# Questions about a minibinder for a DUF4625 protein

The target is a DUF4625 domain-containing protein from Flavobacteriaceae.

Target sequence: MKNILYTFLLVGTSLLLGSCSNDEDTEAPKVEIINPEENQVVFVGDILKTKMSFKDDYGVRFYSYEIFHKDGIVPGEFTYKKEIEINVPANEFEISPSVTIPIMTKDSIPTATGDYILRVLAVDWYNNSNYVDRTFKIEPKIVE

Starting binder: EEYEEYEDDEDFDEEFAEEYANYLYDEDPDAYQDYMEALAVARAVAGNRFRLRYRFRNGWLFRYKKDGRYQDPFIRIRQ

In silico complex, binder last:
């Protein structure tokens, strides 16, 4: 979807009759973010429990998940990224990695709160790719 | 089409996995986290039926039999 440039070029010619049989980029991996839910709150210092699923007829050979602040580079931005290579065909699977939200980021800056993006990207054995984004919120922990 | 049967004694070795995880936790906590995540991926994509043991080195999860004679890189995790 977000990386449908090739398909867009084919459709952009407005020749849909009889020529659309190969214009769908439906062979890209299906990626679903199950957790966090849209706008789910996690507190500084707590663990974000994620859940994501992948489906692809060719098998996923690589996926990554990444966390960054929705406003881009800000002081105290928490960033996190993991890249996973899979050397066997993985046609359908679900994983639930956990990510600790630090109290301080590097340089001892308190973790910036606000809207964050979890981005999950997958690539199959034919190099089709797809990604999805999910907004969640990091909030300060109110200790009573 | 080539078919290869997996022996029952090649099931996932839970005892070894626990001991190895404890070793990594003490020696290299960052590697421990990546190992545990890689192991979860391995279970999700292949289950326990293919190999008895795993080792984690330089971001790679390797799978091999109990005797250590066969190993192949299976899952890689990096940042």

Every structure and binding effect described here is inferred by computation, and none has been observed experimentally.

## The binder's strands and target N87

Q: What follows from two binder substitutions, P29Y in helix 2 and P73A in strand 3?

A: The design is a better predicted binder and becomes the incumbent, on which further substitutions build. Position 29 has no lasting target contact either way, and A73 loses proline's backbone hydrogen bond to target N87. Binder E37 gains contacts with target Y63, I84 and I95, while some packing elsewhere disappears. Removing prolines may relax the helix and strand, but neither substitution can be credited alone.

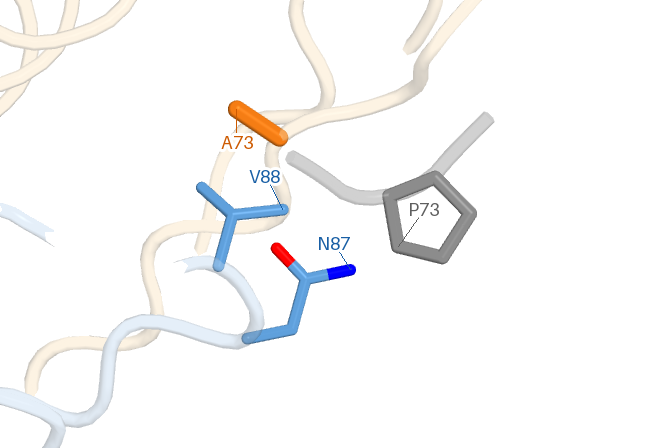
P73A near target N87 and V88, with the old side chain overlaid in gray, the new one orange and target residues blue. Only one of the repeated predictions is pictured each time, with dashes for its possible hydrogen bonds; only those that persist from model to model count as bonds in the text.

Q: How does F74E, in strand 3, fare?

A: It is computed to be favorable and is kept. Like phenylalanine, glutamate rests against target N87 and hydrogen-bonds to it through the backbone, while binder R76 stops packing against target E85. These contacts do not explain the gain.

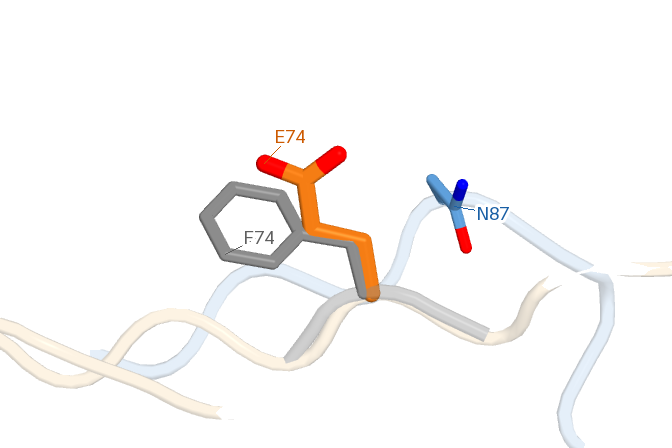
F74E beside target N87.

Q: What does Y64H do in strand 2?

A: It is predicted to destabilize the complex greatly, so tyrosine stays. Y64 only grazes target V88, and histidine makes no consistent contact. The hydrogen bond from binder D72's backbone to target N87 also goes, suggesting that the larger ring helps position strand 3.

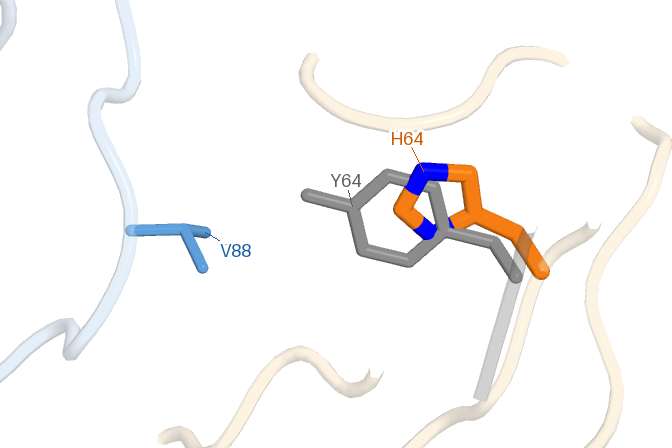
Y64H near target V88.

## Helix 2 and strand 3

Q: Suppose V41K in helix 2 accompanies A73L in strand 3?

A: This is a far poorer predicted binder, and it is dropped. V41 sits against target I86 and F93, but the variant cannot be placed reliably, so its contacts are unknown. Burying a charge among hydrophobic residues is a plausible cost, though leucine may contribute.

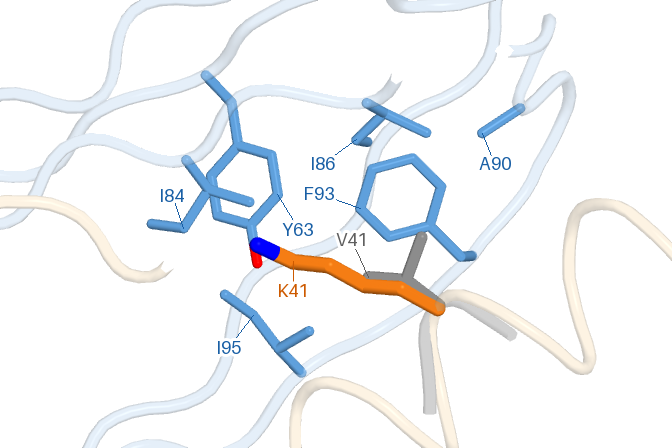
V41K overlaid on the earlier pose, among target Y63, I84, I86, A90, F93 and I95.

Q: What about V45Y in helix 2 with R76V in strand 3?

A: The design is predicted to bind far more weakly, and the incumbent stands. Valine at 45 fits against target V88 and A90, whereas tyrosine meets V88 and P89. Position 76 keeps its backbone pairing with target E85, but binder D72 and E74 each lose a contact with target N87. The ring may be too bulky for this loop, or removing a positive charge near target E85 may hurt.

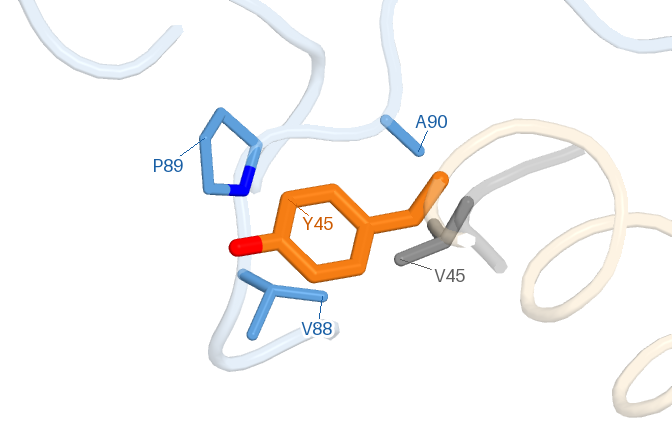
V45Y with target V88, P89 and A90.

Q: What does one extra carbon do, as V41I?

A: It is computed to be unfavorable, and valine remains. Isoleucine keeps target I86 and F93 and also reaches Y63. Binder Q33 and A73 gain contacts, but D72 loses its bond to target N87 and E74 its packing there. A larger side chain may shift the binder at the strand's expense.

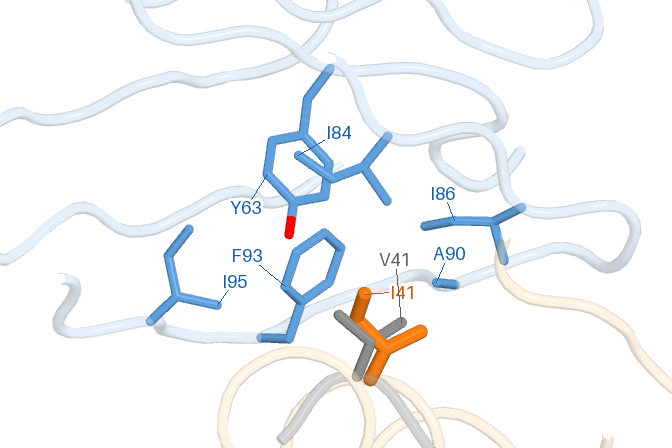
V41I among target Y63, I84, I86, A90, F93 and I95.

Q: How do D34N in helix 2, D67G in a loop and E74Y in strand 3 combine?

A: They make a poorer predicted binder and are discarded. The salt bridge from D34 to target K82 becomes a hydrogen bond, while position 67 has no steady partner either way. Y74 adds packing against target E85, but binder D72 loses its bond to target N87. Either lost interaction could outweigh the new packing.

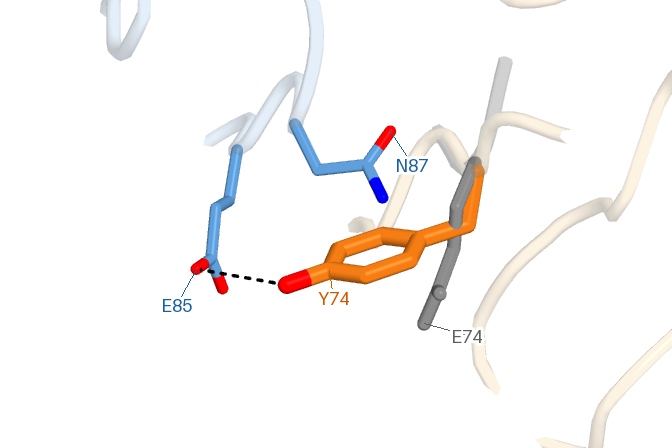
E74Y alongside target E85 and N87.

Q: What happens with V41M and A44W in helix 2, plus Q79D in strand 3?

A: The set is predicted to destabilize the complex severely and is not kept. M41 adds target Y63, and W44 extends from target F93 to E92 and E94, hydrogen-bonding to E94's backbone. However, D79 gives up glutamine's packing against target Y80, and binder E37 and V45 lose target I84 and V88, respectively. The added bulk may disturb how the helix sits.

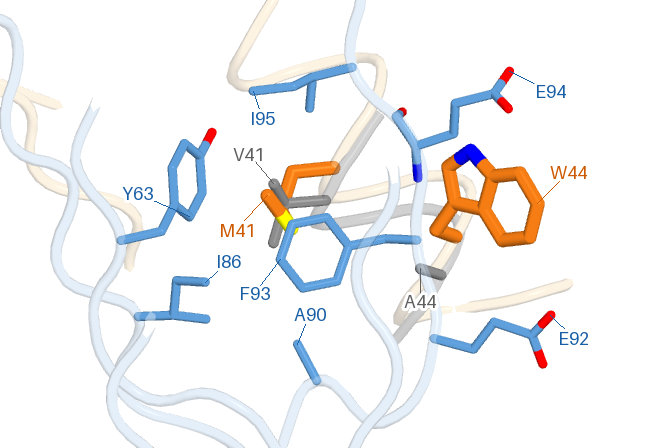
V41M and A44W with target Y63, I86, E92, F93 and E94.

Q: And D72I alone, in strand 3?

A: Binding is predicted to be much weaker, so aspartate stays. Its backbone hydrogen bond to target N87 gives way to a glancing contact, and binder E74 stops packing there. Since the bond comes from the main chain, the side chain probably acts indirectly, by favoring a local shape.

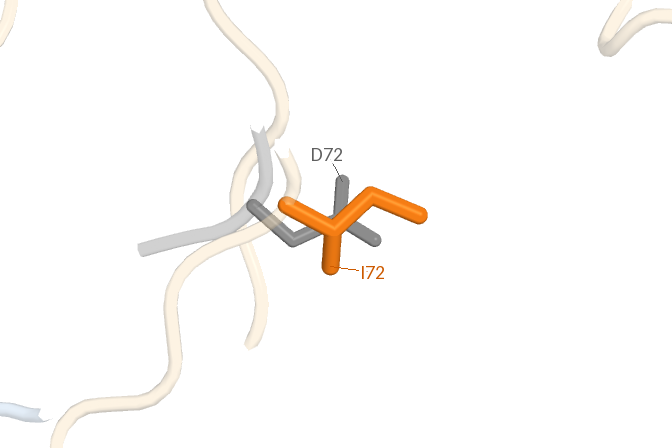
D72I, with no target residue near enough to draw.

Q: What if strand 3 takes both A73V and E74V?

A: Predicted binding is about the same, and the incumbent remains. V73 packs against target V88, which alanine only brushes, and V74 preserves glutamate's contacts with target N87. A negative charge at 74 therefore seems dispensable.

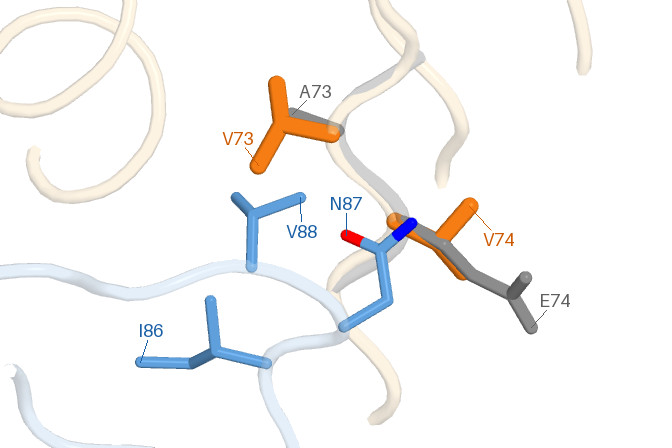
A73V and E74V near target I86, N87 and V88, with the old binder overlaid.

Q: How does the design respond to V45I in helix 2 and R78K in strand 3?

A: The pair is computed to be roughly neutral and is not adopted. Isoleucine covers target V88 and A90 as valine does, and lysine retains the backbone pairing with target E83. Both conserve the original chemistry, which likely explains the tolerance.

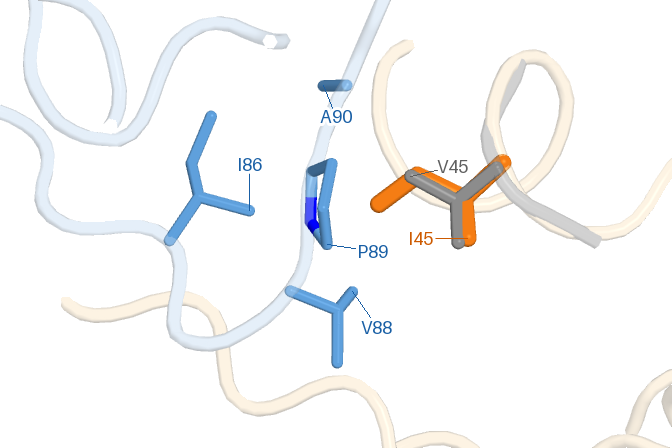
V45I with target I86, V88, P89 and A90.

Q: What comes of N22D in helix 1 together with E74F?

A: The design is predicted to bind more weakly and is set aside. Position 22 makes no regular target contact either way. F74 keeps its contacts with target N87 and adds packing against E85, but binder D72 loses its bond to N87. Tyrosine shows the same pattern, so an aromatic ring here may unsettle the neighboring backbone.

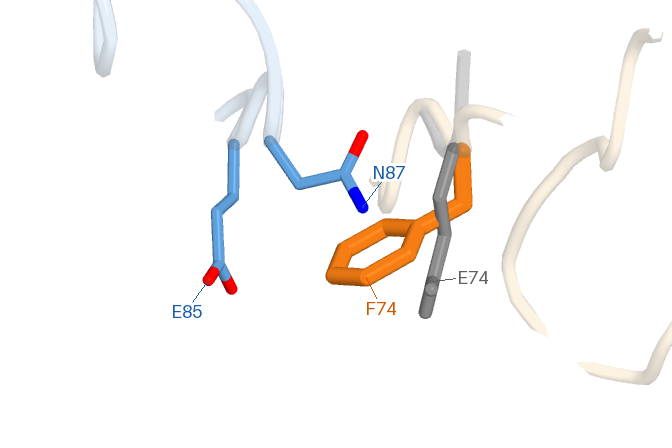
E74F beside target E85 and N87.

Q: Where do D72N and E74I leave the design?

A: They leave predicted binding essentially unchanged, and the incumbent is retained. Both positions keep their contacts with target N87. Asparagine resembles aspartate in shape, suggesting that a short polar side chain matters more than charge at 72.

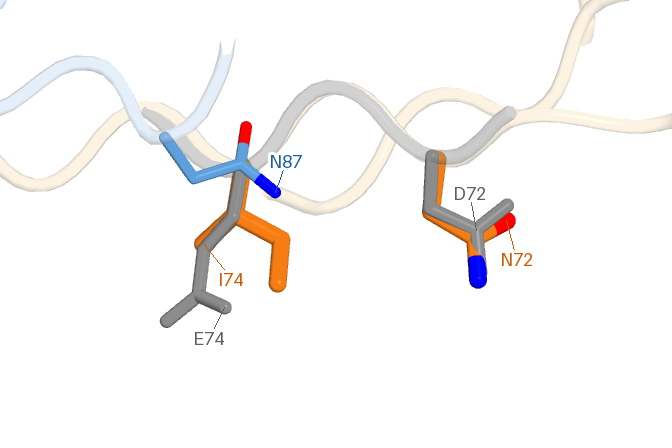
D72N and E74I next to target N87.

## The helices and the target's N87 to E94 stretch

Q: What is the effect of Y6F in a loop, with A42I and A44S in helix 2?

A: Together they are predicted to stabilize the complex, and all three enter the incumbent. Positions 6 and 42 have no persistent target contacts before or after. S44 keeps alanine's packing against target F93 and adds a hydrogen bond to the backbone of target E92. Binder A73 settles against target V88, while E37 loses target I84. The new bond is an attractive explanation, but this design does not isolate it.

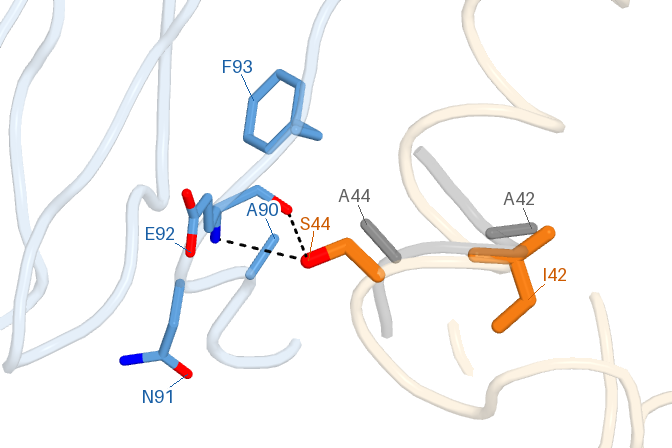
A44S and A42I, shown with target A90, N91, E92 and F93.

Q: Suppose helix 2 now takes S44A and V45E?

A: The result is a poorer predicted binder, so S44 and V45 stay. Alanine keeps target F93 but loses the bond to E92. Glutamate trades valine's packing against target V88 and A90 for faint contacts along that loop. Both the missing hydroxyl and a charge on a nonpolar patch could contribute.

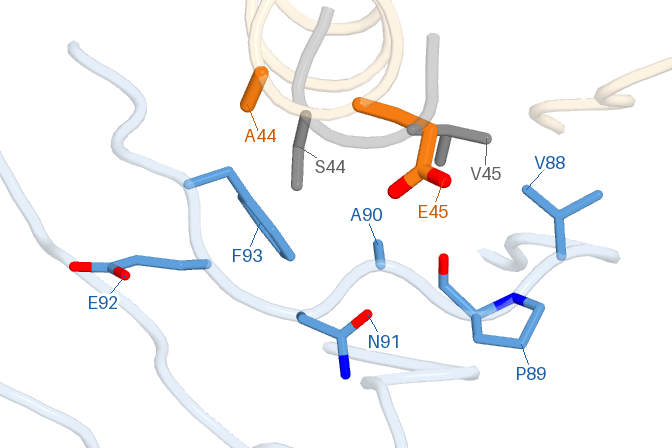
S44A and V45E along target residues V88 through F93.

Q: How does A40N in helix 2 fare with D72E and A73M in strand 3?

A: The combination is computed to be unfavorable and is dropped. Where A40 only skims the surface, asparagine hydrogen-bonds to the backbone of target E94, and M73 reaches target I86 as well as V88. Yet E72 loses the bond to target N87, and binder V45 slips off target V88. Glutamate's extra length may suit position 72 poorly despite the conserved charge.

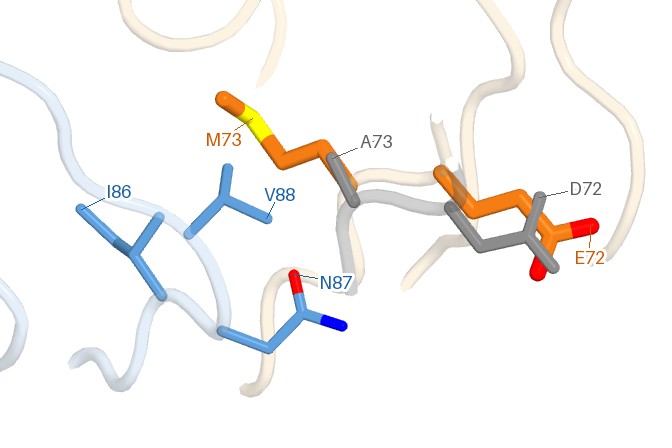
A73M and D72E near target I86, N87 and V88.

Q: What do A73N and Q79W do in strand 3?

A: They give a much poorer predicted binder, and neither is kept. A73 packs against target V88 and Q79 against target Y80, but neither replacement holds a contact. Binder I77 also loses target I84, suggesting that the strand loosens along its length.

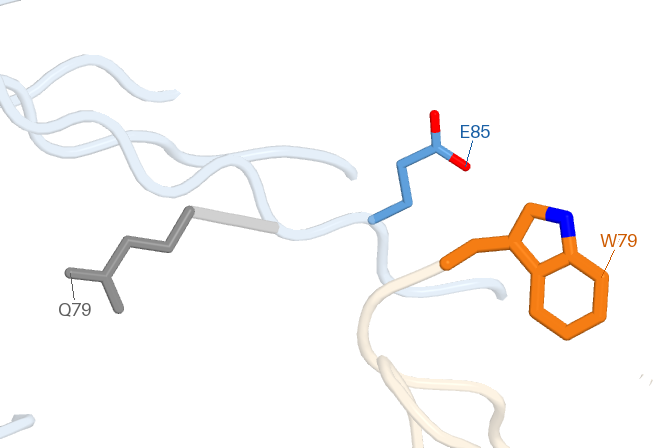
Q79W with target E85, the old binder overlaid on the new pose.

Q: What does a proline in helix 1, E14P, bring?

A: The design is predicted to bind more tightly and becomes the incumbent. Neither residue at 14 engages the target steadily, although binder Y64 now packs against target V88. An indirect effect on the fold is possible, but the contacts do not establish one.

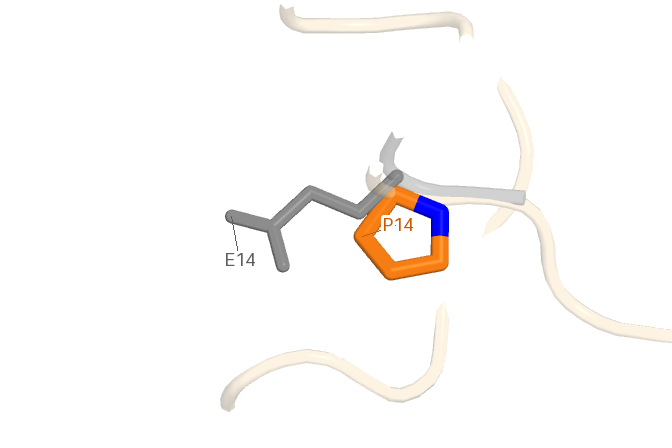
E14P, with no target residue within drawing distance.

## The whole interface

The best design carries Y6F, E14P, P29Y, A42I, A44S, P73A and F74E. It is a far better predicted binder than the starting design, and its interface is modelled with confidence.

Final binder: EEYEEFEDDEDFDPEFAEEYANYLYDEDYDAYQDYMEALAVIRSVAGNRFRLRYRFRNGWLFRYKKDGRYQDAEIRIRQ

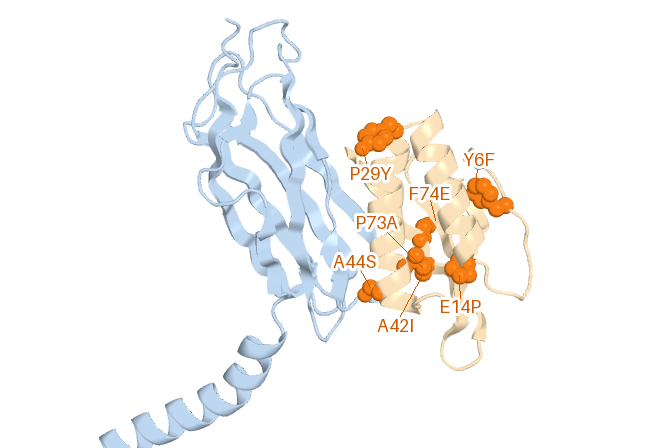
The final complex, with the target pale blue, the binder pale orange and substituted side chains as orange spheres.

The predictions favor a binder strand whose residues 74, 76 and 78 pair backbone to backbone with target N87, E85 and E83. Along it, they favor a short polar residue at 72 (aspartate or asparagine), a small nonpolar one at 73 against target V88, and a nonaromatic one at 74, where glutamate, valine and isoleucine all appear acceptable. Binder Y64, I77 and Q79 add packing, and R78 forms a salt bridge with target E83.

On helix 2, the predictions favor valine at 41 against target I86 and F93, and valine or isoleucine at 45 against target V88 and A90. Polar partners flank this patch: binder D34 pairs with target K82, E37 hydrogen-bonds to target Y63 and Y65, and Q33 and S44 reach the target backbone at S98 and E92.

The clearest things to avoid are the single substitutions Y64H, D72I and V41I, along with phenylalanine at 74. Charged or bulky residues at 41 and 45 also look unpromising, though that evidence comes from combined substitutions. Overall, the predictions favor compact side chains that let helix and strand sit on the target together, with binder position 72 still bonded to target N87.